# Minibinder design review: a DUF2358 domain-containing protein

The target is a DUF2358 domain-containing protein from Cyanophyceae.

Target sequence: MAAQFSRSQVIEILRQDLPTLFEREISYDIYTPEITFTDPLSTFRGKCSYRLIFWALRFHGRLFFTQIAFEVHDILEERDRTLRVNWTVRGTLRLPWRPKLLFNGDSQYHLNADGLIEAHRDTWDRPPIEILKQFFSTSPAPASPPKPASLNGEN

Starting binder sequence: DDDDDDEKEEAVIKLLAEMLFNRVILQLLIKELEDDDDDDDDEEALEEIFEAIKKVGSKFGLDDRFTFKYFSKYYGFFLKIKKEEKEQ

Backbone model:
């Protein structure tokens, strides 16, 4: 099957989808049915699981945060049909002292020969325990975001 | 003072317990979705998941009414996913 989407179309869809990740559904037509998702804690397989994960992000965002945002800094093309998205998660928890959540990460998307995303890997800039410590803070967020740039090959 | 710190710790622990409980619901439903058996929309499997979730909720101090509320949200979206999968 010829590619349904060009590389630039996939990038544009990601640029539209990701900033509203906590509010609206993303566009699932650019992903394969066998999409794998990996983060520091787990790996999941299948587009149905992928849909449920992103719905859960929206549900948890409403349930546990007064405000939460996914801030996209750049989307970079890398070798071997890979896209890298550099991002920041920023939010305010539903606790009486309104602690701020702030951490950075990146998402790597691997595209197959047909131009569809077949794998999605997230990496965070700090271990989960350091994110947990933010729940207790009454101060501004503890870490500055990394400079928006490609993590692979960038100096 | 010490009482203020204990109240913050308790509030954080309660929030984390709810987050973990919701994570457990998510994991159980993902496991069901990753089962490629064509019979996996079996009502029996979902009832077993709900009973397991009730047991976990009880251990976190959540009553059955709150457990059902969380599960019904996940289950509603789970059914939507399964319906859309069959229509493709």
């Amino acid at each position: 099957m010829a590619a349904q989407f060009s590389r630039s179309q996939v990038i544009e869809i990601l640029r539209q989808d990701l900033p509203t990740l906590f509010e609206r559904e993303i566009s699932y037509d650019i992903y394969t049915p066998e999409i794998t998702f990996t983060d520091p804690l787990s790996t999941f397989r299948g587009k149905c699981s992928y849909r449920l994960i992103f719905w859960a992000l929206r549900f948890h965002g409403r349930l546990f945060f007064t405000q939460i945002a996914f801030e996209v800094h750049d989307i970079l093309e890398e070798r071997d049909r890979t896209l890298r998205v550099n991002w920041t998660v920023r939010g305010t928890l539903r606790l009486p002292w309104r602690p701020k959540l702030l951490f950075n990460g990146d998402s790597q998307y691997h595209l197959n020969a047909d131009g569809l995303i077949e794998a999605h890997r997230d990496t965070w800039d700090r271990p989960p325990i350091e994110i947990l410590k933010q729940f207790f803070s009454t101060s501004p967020a503890p870490a500055s975001p990394p400079k928006p740039a490609s993590l692979n090959g960038e100096n | 003072d010490d009482d203020d710190d204990d109240e913050k710790e308790e509030a954080v622990i309660k929030l984390l317990a709810e987050m973990l409980f919701n994570r457990v619901i998510l994991q159980l439903l993902i496991k069901e979705l990753e089962d490629d058996d064509d019979d996996d929309d079996d009502e029996e499997a979902l009832e077993e998941i709900f009973e397991a979730i009730k047991k976990v909720g009880s251990k976190f101090g959540l009553d059955d009414r709150f457990t059902f509320k969380y599960f019904s949200k996940y289950y509603g979206f789970f059914l939507k996913i399964k319906k859309e999968e069959k229509e493709q």

Nothing here has been measured in an assay; all structures and effects on binding are computed predictions.

## Trial 1: L15I/E18M/N22D

In the binder's first helix, L15 rests against target F64, L95 and F135, E18 against target F64, and N22 against target H60. L15I/E18M/N22D leaves a far weaker predicted binder than the starting sequence.

The variant cannot be placed reliably on the target, so no new contacts explain the loss. Isoleucine suits helices less well than leucine does, which may contribute.

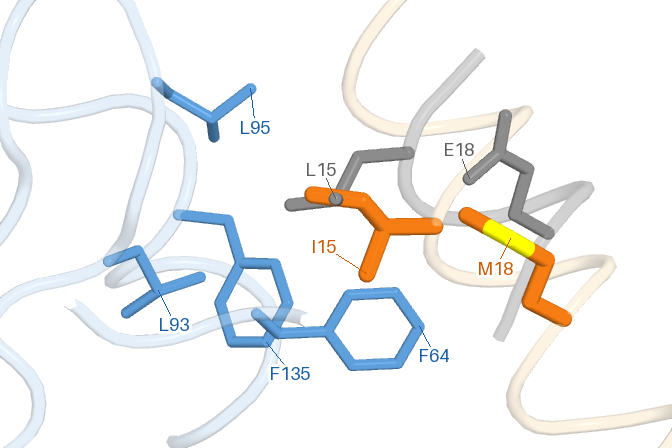
L15I and E18M near target F64, L95 and F135, with old side chains gray, new ones orange and target residues blue. These views use one predicted model apiece and draw its polar contacts as dashes; the text counts only contacts that most of the models share.

## Trial 2: I53V/E85D

Binder I53, in the second helix, has no consistent target contact, while E85, in the third, touches target C48. I53V/E85D is predicted to improve binding, and the variant becomes the parent sequence, on which further changes are made.

D85 still touches target C48, and V53 gains no partner. Both side chains are shorter, but the contacts do not explain the gain.

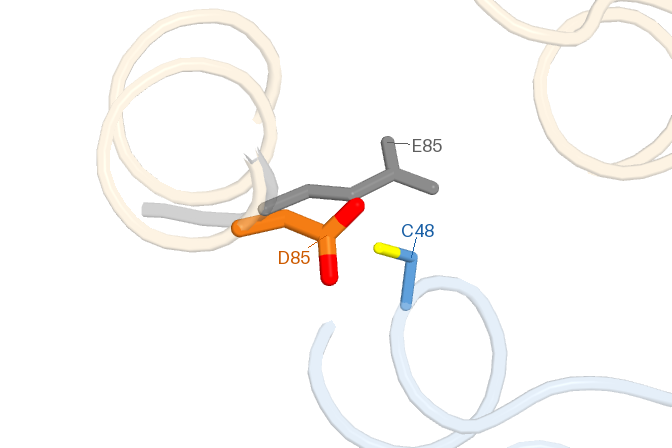
E85D beside target C48.

## Trial 3: M19F/N22M

Binder M19 lies against target F64 and F135, and N22 against target H60. Predicted binding, given M19F/N22M, drops far below that of the parent sequence.

F19 meets target H60 and F64 but loses F135, while M22 spreads over target H60, L63 and F64. A rigid ring may be unable to bridge the target's phenylalanines as flexible methionine does.

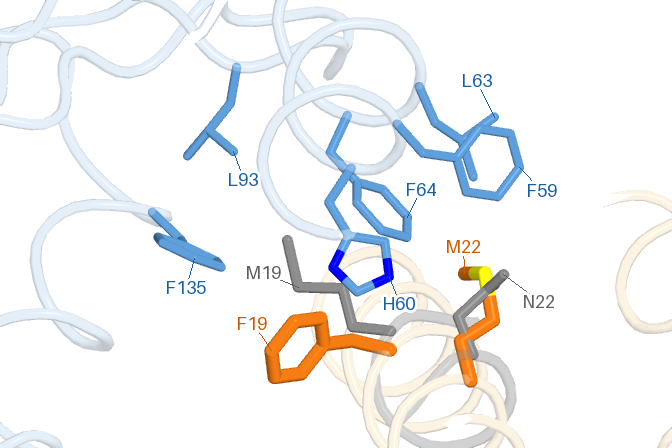
M19F and N22M with target H60, L63, F64 and F135.

## Trial 4: K8F/I81H

Binder K8 lies along target W97, and I81 contacts target C48, R51 and L52. When modelled, K8F/I81H hurts binding severely.

No dependable bound structure emerges. Polar histidine may be a poor substitute for isoleucine beside target L52, but either change could be responsible.

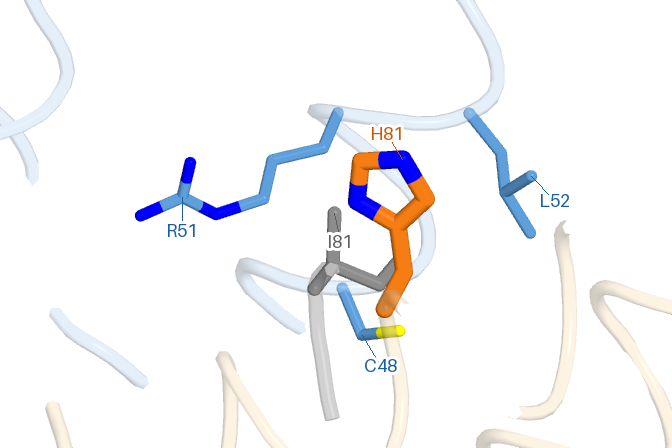
I81H with target C48, R51 and L52.

## Trial 5: A11V/L15V

Binder A11 touches W97 in a target loop, and L15 touches target F64, L95 and F135. Variant A11V/L15V, assessed against the target, shows a loss in predicted affinity.

V11 keeps its partner, but V15 no longer reaches target F135. Valine may be too short to span this hydrophobic patch.

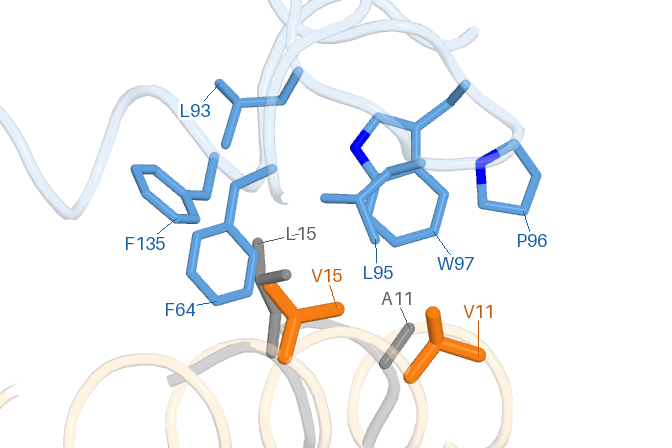
A11V and L15V among target F64, L95, W97 and F135.

## Trial 6: M19Q/F77E

Binder M19 bridges target F64 and F135, while F77, in the third helix, covers target L52 and W55. If you make M19Q/F77E, expected binding goes down.

Q19 loses target F135, E77 keeps the old neighbours, and binder Y74 gains target A56. The likely cost is placing an amide and a charge, both better solvated in water, against nonpolar side chains.

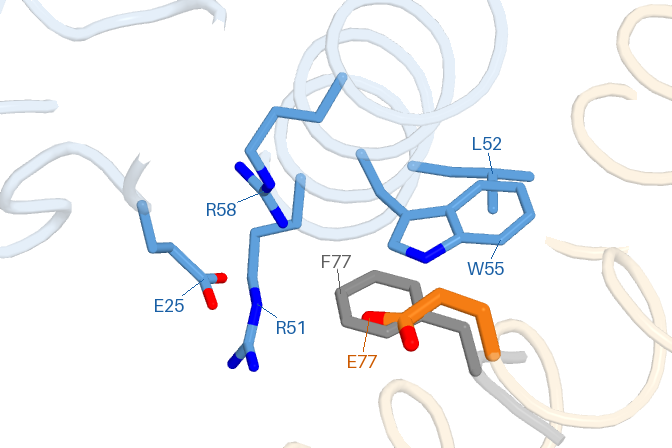
F77E near target R51, L52, W55 and R58.

## Trial 7: L26E/L33F

Both binder leucines face a target helix, L26 at its L52 and A56, and L33 at its C48 and L52. L26E/L33F leaves the binder much weaker in the prediction.

E26 only grazes the target, and its charge probably suits this nonpolar surface poorly. F33 adds target S49 and binder Y74 adds target A56, but binder E34 loses its hydrogen bond to the target R45 backbone.

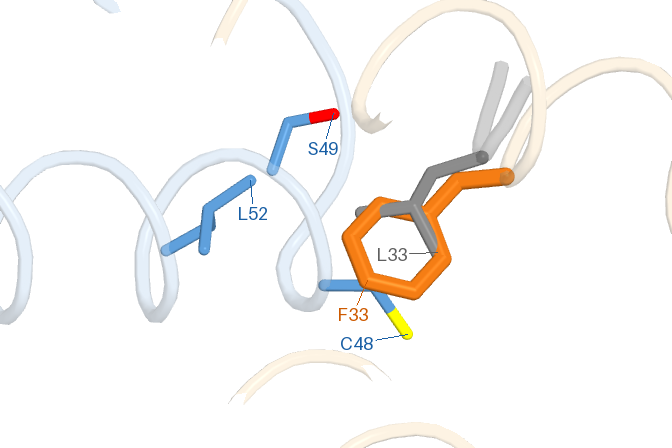
L33F with target C48, S49 and L52.

## Trial 8: L15M/I30S/F77A

Binder L15 contacts target F64, L95 and F135; I30 contacts target F44 and I53; and F77 contacts target L52 and W55. L15M/I30S/F77A is predicted to improve binding, and all three changes enter the parent sequence.

M15 keeps leucine's partners and adds target R94. S30 retains target F44 and makes a backbone hydrogen bond with target S49, while A77 touches only target W55. Nearby, binder R23 gains a salt bridge to target D39, L26 reaches target F44, and Q27 hydrogen-bonds to target S42. The smaller side chains may let the helices settle while methionine extends their reach, though no change is isolated.

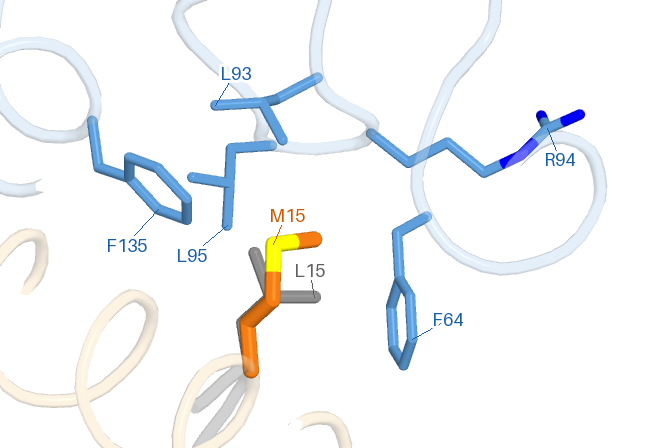
L15M among target F64, R94, L95 and F135.

## Trial 9: L33W/E47K

Binder L33 sits on target C48 and L52, while E47, in the second helix, has no lasting target contact. With L33W/E47K, computed binding drops.

W33 adds target S49, and binder Y70 gains target F59. Binder S30 trades its backbone hydrogen bond with target S49 for another to that residue, L26 loses target A56, and E34 loses its bond to target R45. The bulky indole may displace this end of the helix.

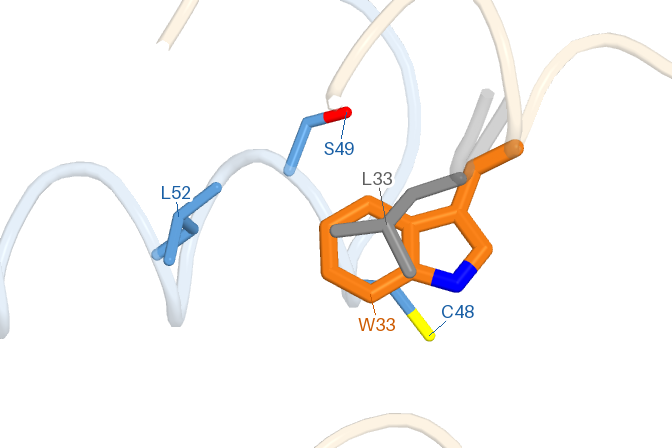
L33W with target C48, S49 and L52.

## Trial 10: R23Q/Y70R

Binder R23 forms a salt bridge with target D39, touches target L41 and hydrogen-bonds to target S42. Binder Y70 rests on target L63. Evaluated computationally, R23Q/Y70R helps binding, and both changes join the parent sequence.

Q23 merely brushes target F44 and H60, R70 lies across target F59 and L63, and binder Y74 loses target A56. The contacts do not readily explain the gain. R23's polar interactions may not repay the cost of desolvating and ordering it.

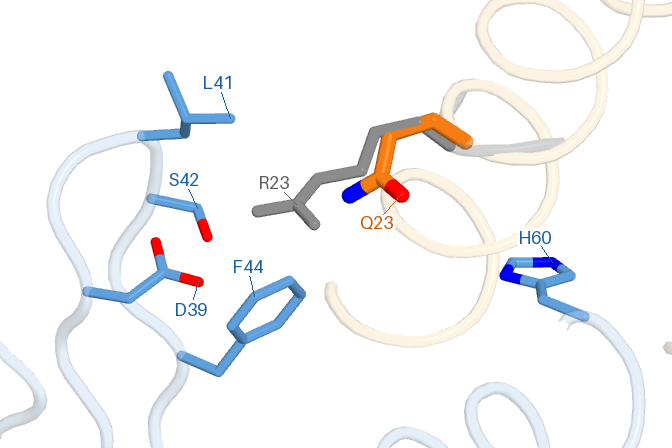
R23Q with target D39, L41, S42, F44 and H60.

## Trial 11: V12G/L33W

Binder V12 nestles among target W97, F135 and F136, and L33 meets target C48 and L52. Variant V12G/L33W shows a large loss in modelled affinity.

G12 hardly reaches the target and W33 holds no stable contact, although binder I13 picks up target F136. Glycine removes hydrophobic packing and tends to loosen helices, so it probably contributes.

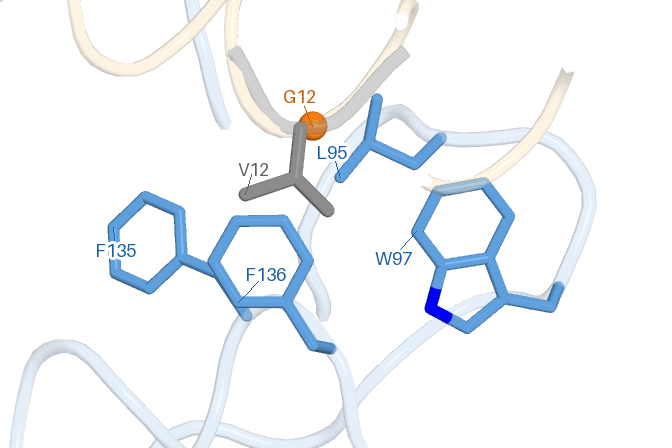
V12G with target L95, W97, F135 and F136.

## Trial 12: I13L/R70V/K73E

Binder I13 has no regular partner, R70 touches target F59 and L63, and K73 touches target F59. If you make I13L/R70V/K73E, predicted binding stays about level, and the parent sequence is kept.

L13 remains unengaged, V70 keeps only target F59, and E73 touches target W55 and F59. Binder N22 and F66 gain target F64 and L63, respectively. Positions 70 and 73 seem not to need a positive charge.

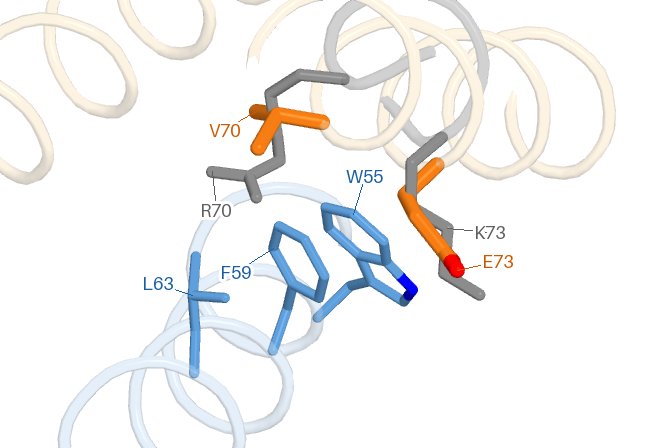
R70V and K73E with target W55, F59 and L63.

## Trial 13: V12G/E32V/L33W

Binder V12 contacts target W97, F135 and F136, E32 has no persistent partner, and L33 contacts target C48 and L52. V12G/E32V/L33W leaves a weaker predicted binder.

G12 again only skims the aromatic cluster, and binder I13 reaches target F136. W33 now lies on target C48, S49 and L52. The loss is milder than in trial 11, suggesting that E32V helps indirectly in this background, since V32 does not engage the target.

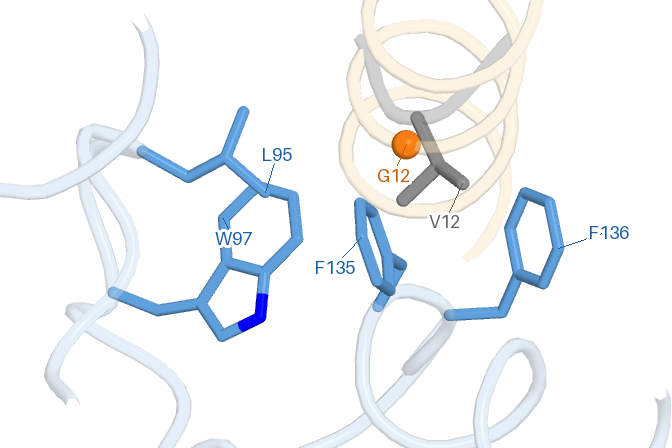
V12G beside target L95, W97, F135 and F136.

## Trial 14: E34Q/F78E

Binder E34 lies against target R45 and hydrogen-bonds to its backbone, while F78 only brushes target L52. E34Q/F78E is expected to impair binding greatly.

The modelled complex is too uncertain to interpret. F78 may support the binder's own core, where a charge would be disruptive, but E34Q cannot be ruled out.

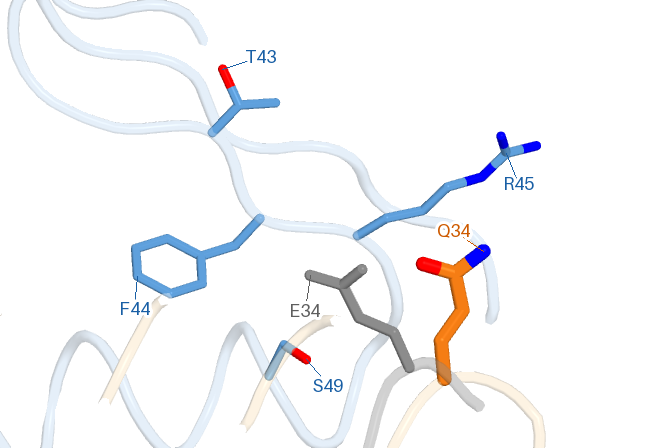
E34Q near target T43, F44, R45 and S49.

## Trial 15: Q23R/F66Y

Binder Q23 lightly touches target F44 and H60, and F66, in the third helix, has no consistent target contact. Given Q23R/F66Y, predicted binding falls.

R23 recovers its interactions with target D39, L41 and S42, while Y66 remains unengaged. Together with trial 10, this suggests that arginine is unfavorable here despite its salt bridge, though both trials include a second change.

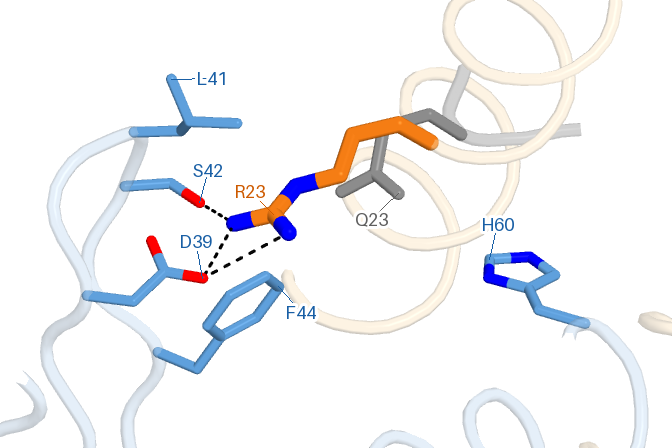
Q23R with target D39, L41, S42, F44 and H60.

## Trial 16: L33W/Y74Q

Binder L33 touches target C48 and L52, while Y74 lies against target W55 and F59 and hydrogen-bonds to target H60. In the computed evaluation, L33W/Y74Q hurts binding badly.

The variant has no trustworthy placement. Glutamine can hydrogen-bond but lacks tyrosine's aromatic face, which plausibly adds to any cost of L33W.

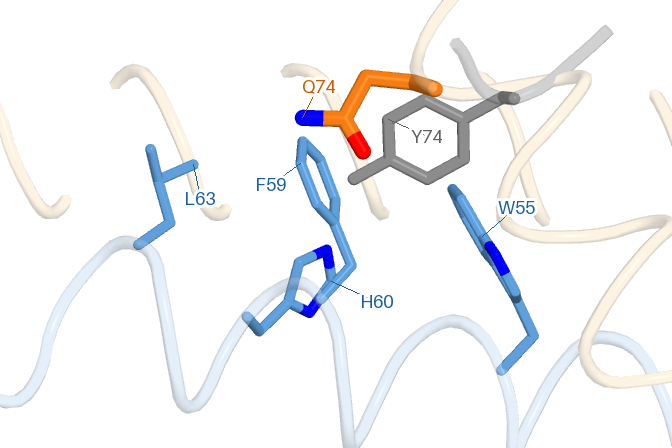
Y74Q, laid onto the parent sequence's pose, with target W55, F59, H60 and L63.

## Trial 17: V12M/L16Y/L33T

Binder V12 contacts target W97, F135 and F136; L16 contacts target L132 and F135; and L33 contacts target C48 and L52. Variant V12M/L16Y/L33T gives a large loss in predicted affinity.

M12 keeps valine's partners, but binder Y16 and M15 both lose target F135. T33 gives up target L52 and hydrogen-bonds to target S49. Binder E34 loses its bond to target R45, while D85 gains a salt bridge with target R51. The larger side chains may push the helix off target F135, and the new polar contacts apparently do not compensate.

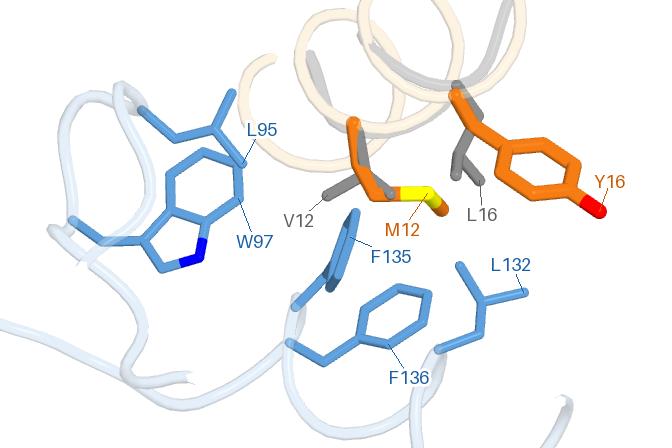
V12M and L16Y with target W97, L132, F135 and F136.

## Trial 18: Q23E/R70Q

Binder Q23 grazes target F44 and H60, and R70 spans target F59 and L63. If you make Q23E/R70Q, expected binding stays roughly where it is, and the changes are not carried forward.

E23 scarcely reaches target H60, and Q70 keeps only target F59. Binder L26 and Y74 gain target I53 and A56, respectively. Both changed positions appear to tolerate these shifts in charge.

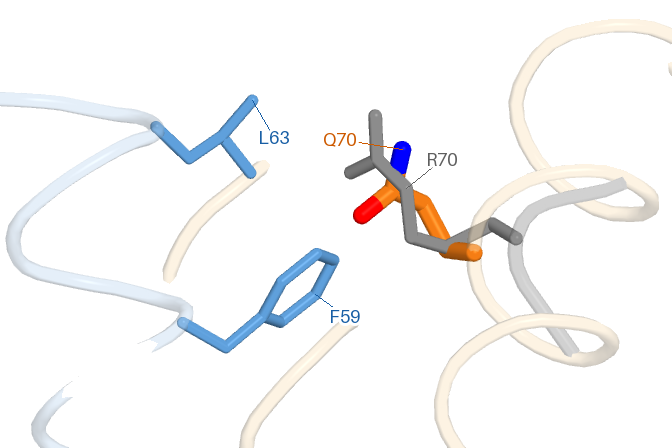
R70Q beside target F59 and L63.

## The design with L15M/R23Q/I30S/I53V/Y70R/F77A/E85D

The best design combines the changes from trials 2, 8 and 10. It is predicted to bind far better than the start, and its interface is modelled with confidence.

Final binder sequence: DDDDDDEKEEAVIKMLAEMLFNQVILQLLSKELEDDDDDDDDEEALEEIFEAVKKVGSKFGLDDRFTFKRFSKYYGAFLKIKKEDKEQ

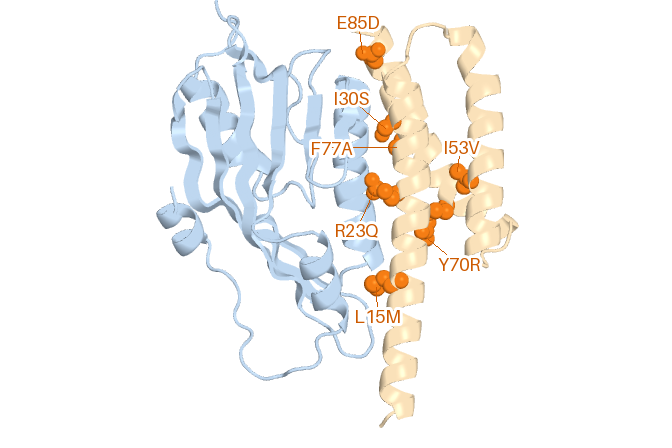
The final complex, with the target pale blue, the binder pale orange and side chains that differ from the start as orange spheres.

## What this target wants from a binder

The predictions favor a largely hydrophobic interface carried by the binder's first and third helices. Because changes come in groups, preferences at single positions are inferences.

Against target F64, L95, W97, L132, F135 and F136, they favor binder A11, V12, M15, L16 and M19. Flexible, nonpolar side chains long enough to reach target F135 suit positions 15 and 19. Along the target helix from C48 to H60, they favor leucine at binder positions 26 and 33, isoleucine at 81, and Y74 for its ring and hydrogen bond. Small residues fit at 30 and 77. Binder E34 and E84 supply polar contacts to target R45 and R51, while positions 70 and 73 accept varied chemistry.

The predictions argue against glycine at binder position 12, beta-branched residues at 15, aromatic rings at 16, 19 or 33, and polar replacements at 19, 26, 33, 78 or 81. They also favor glutamine or glutamate over arginine at 23, even though arginine offers a salt bridge.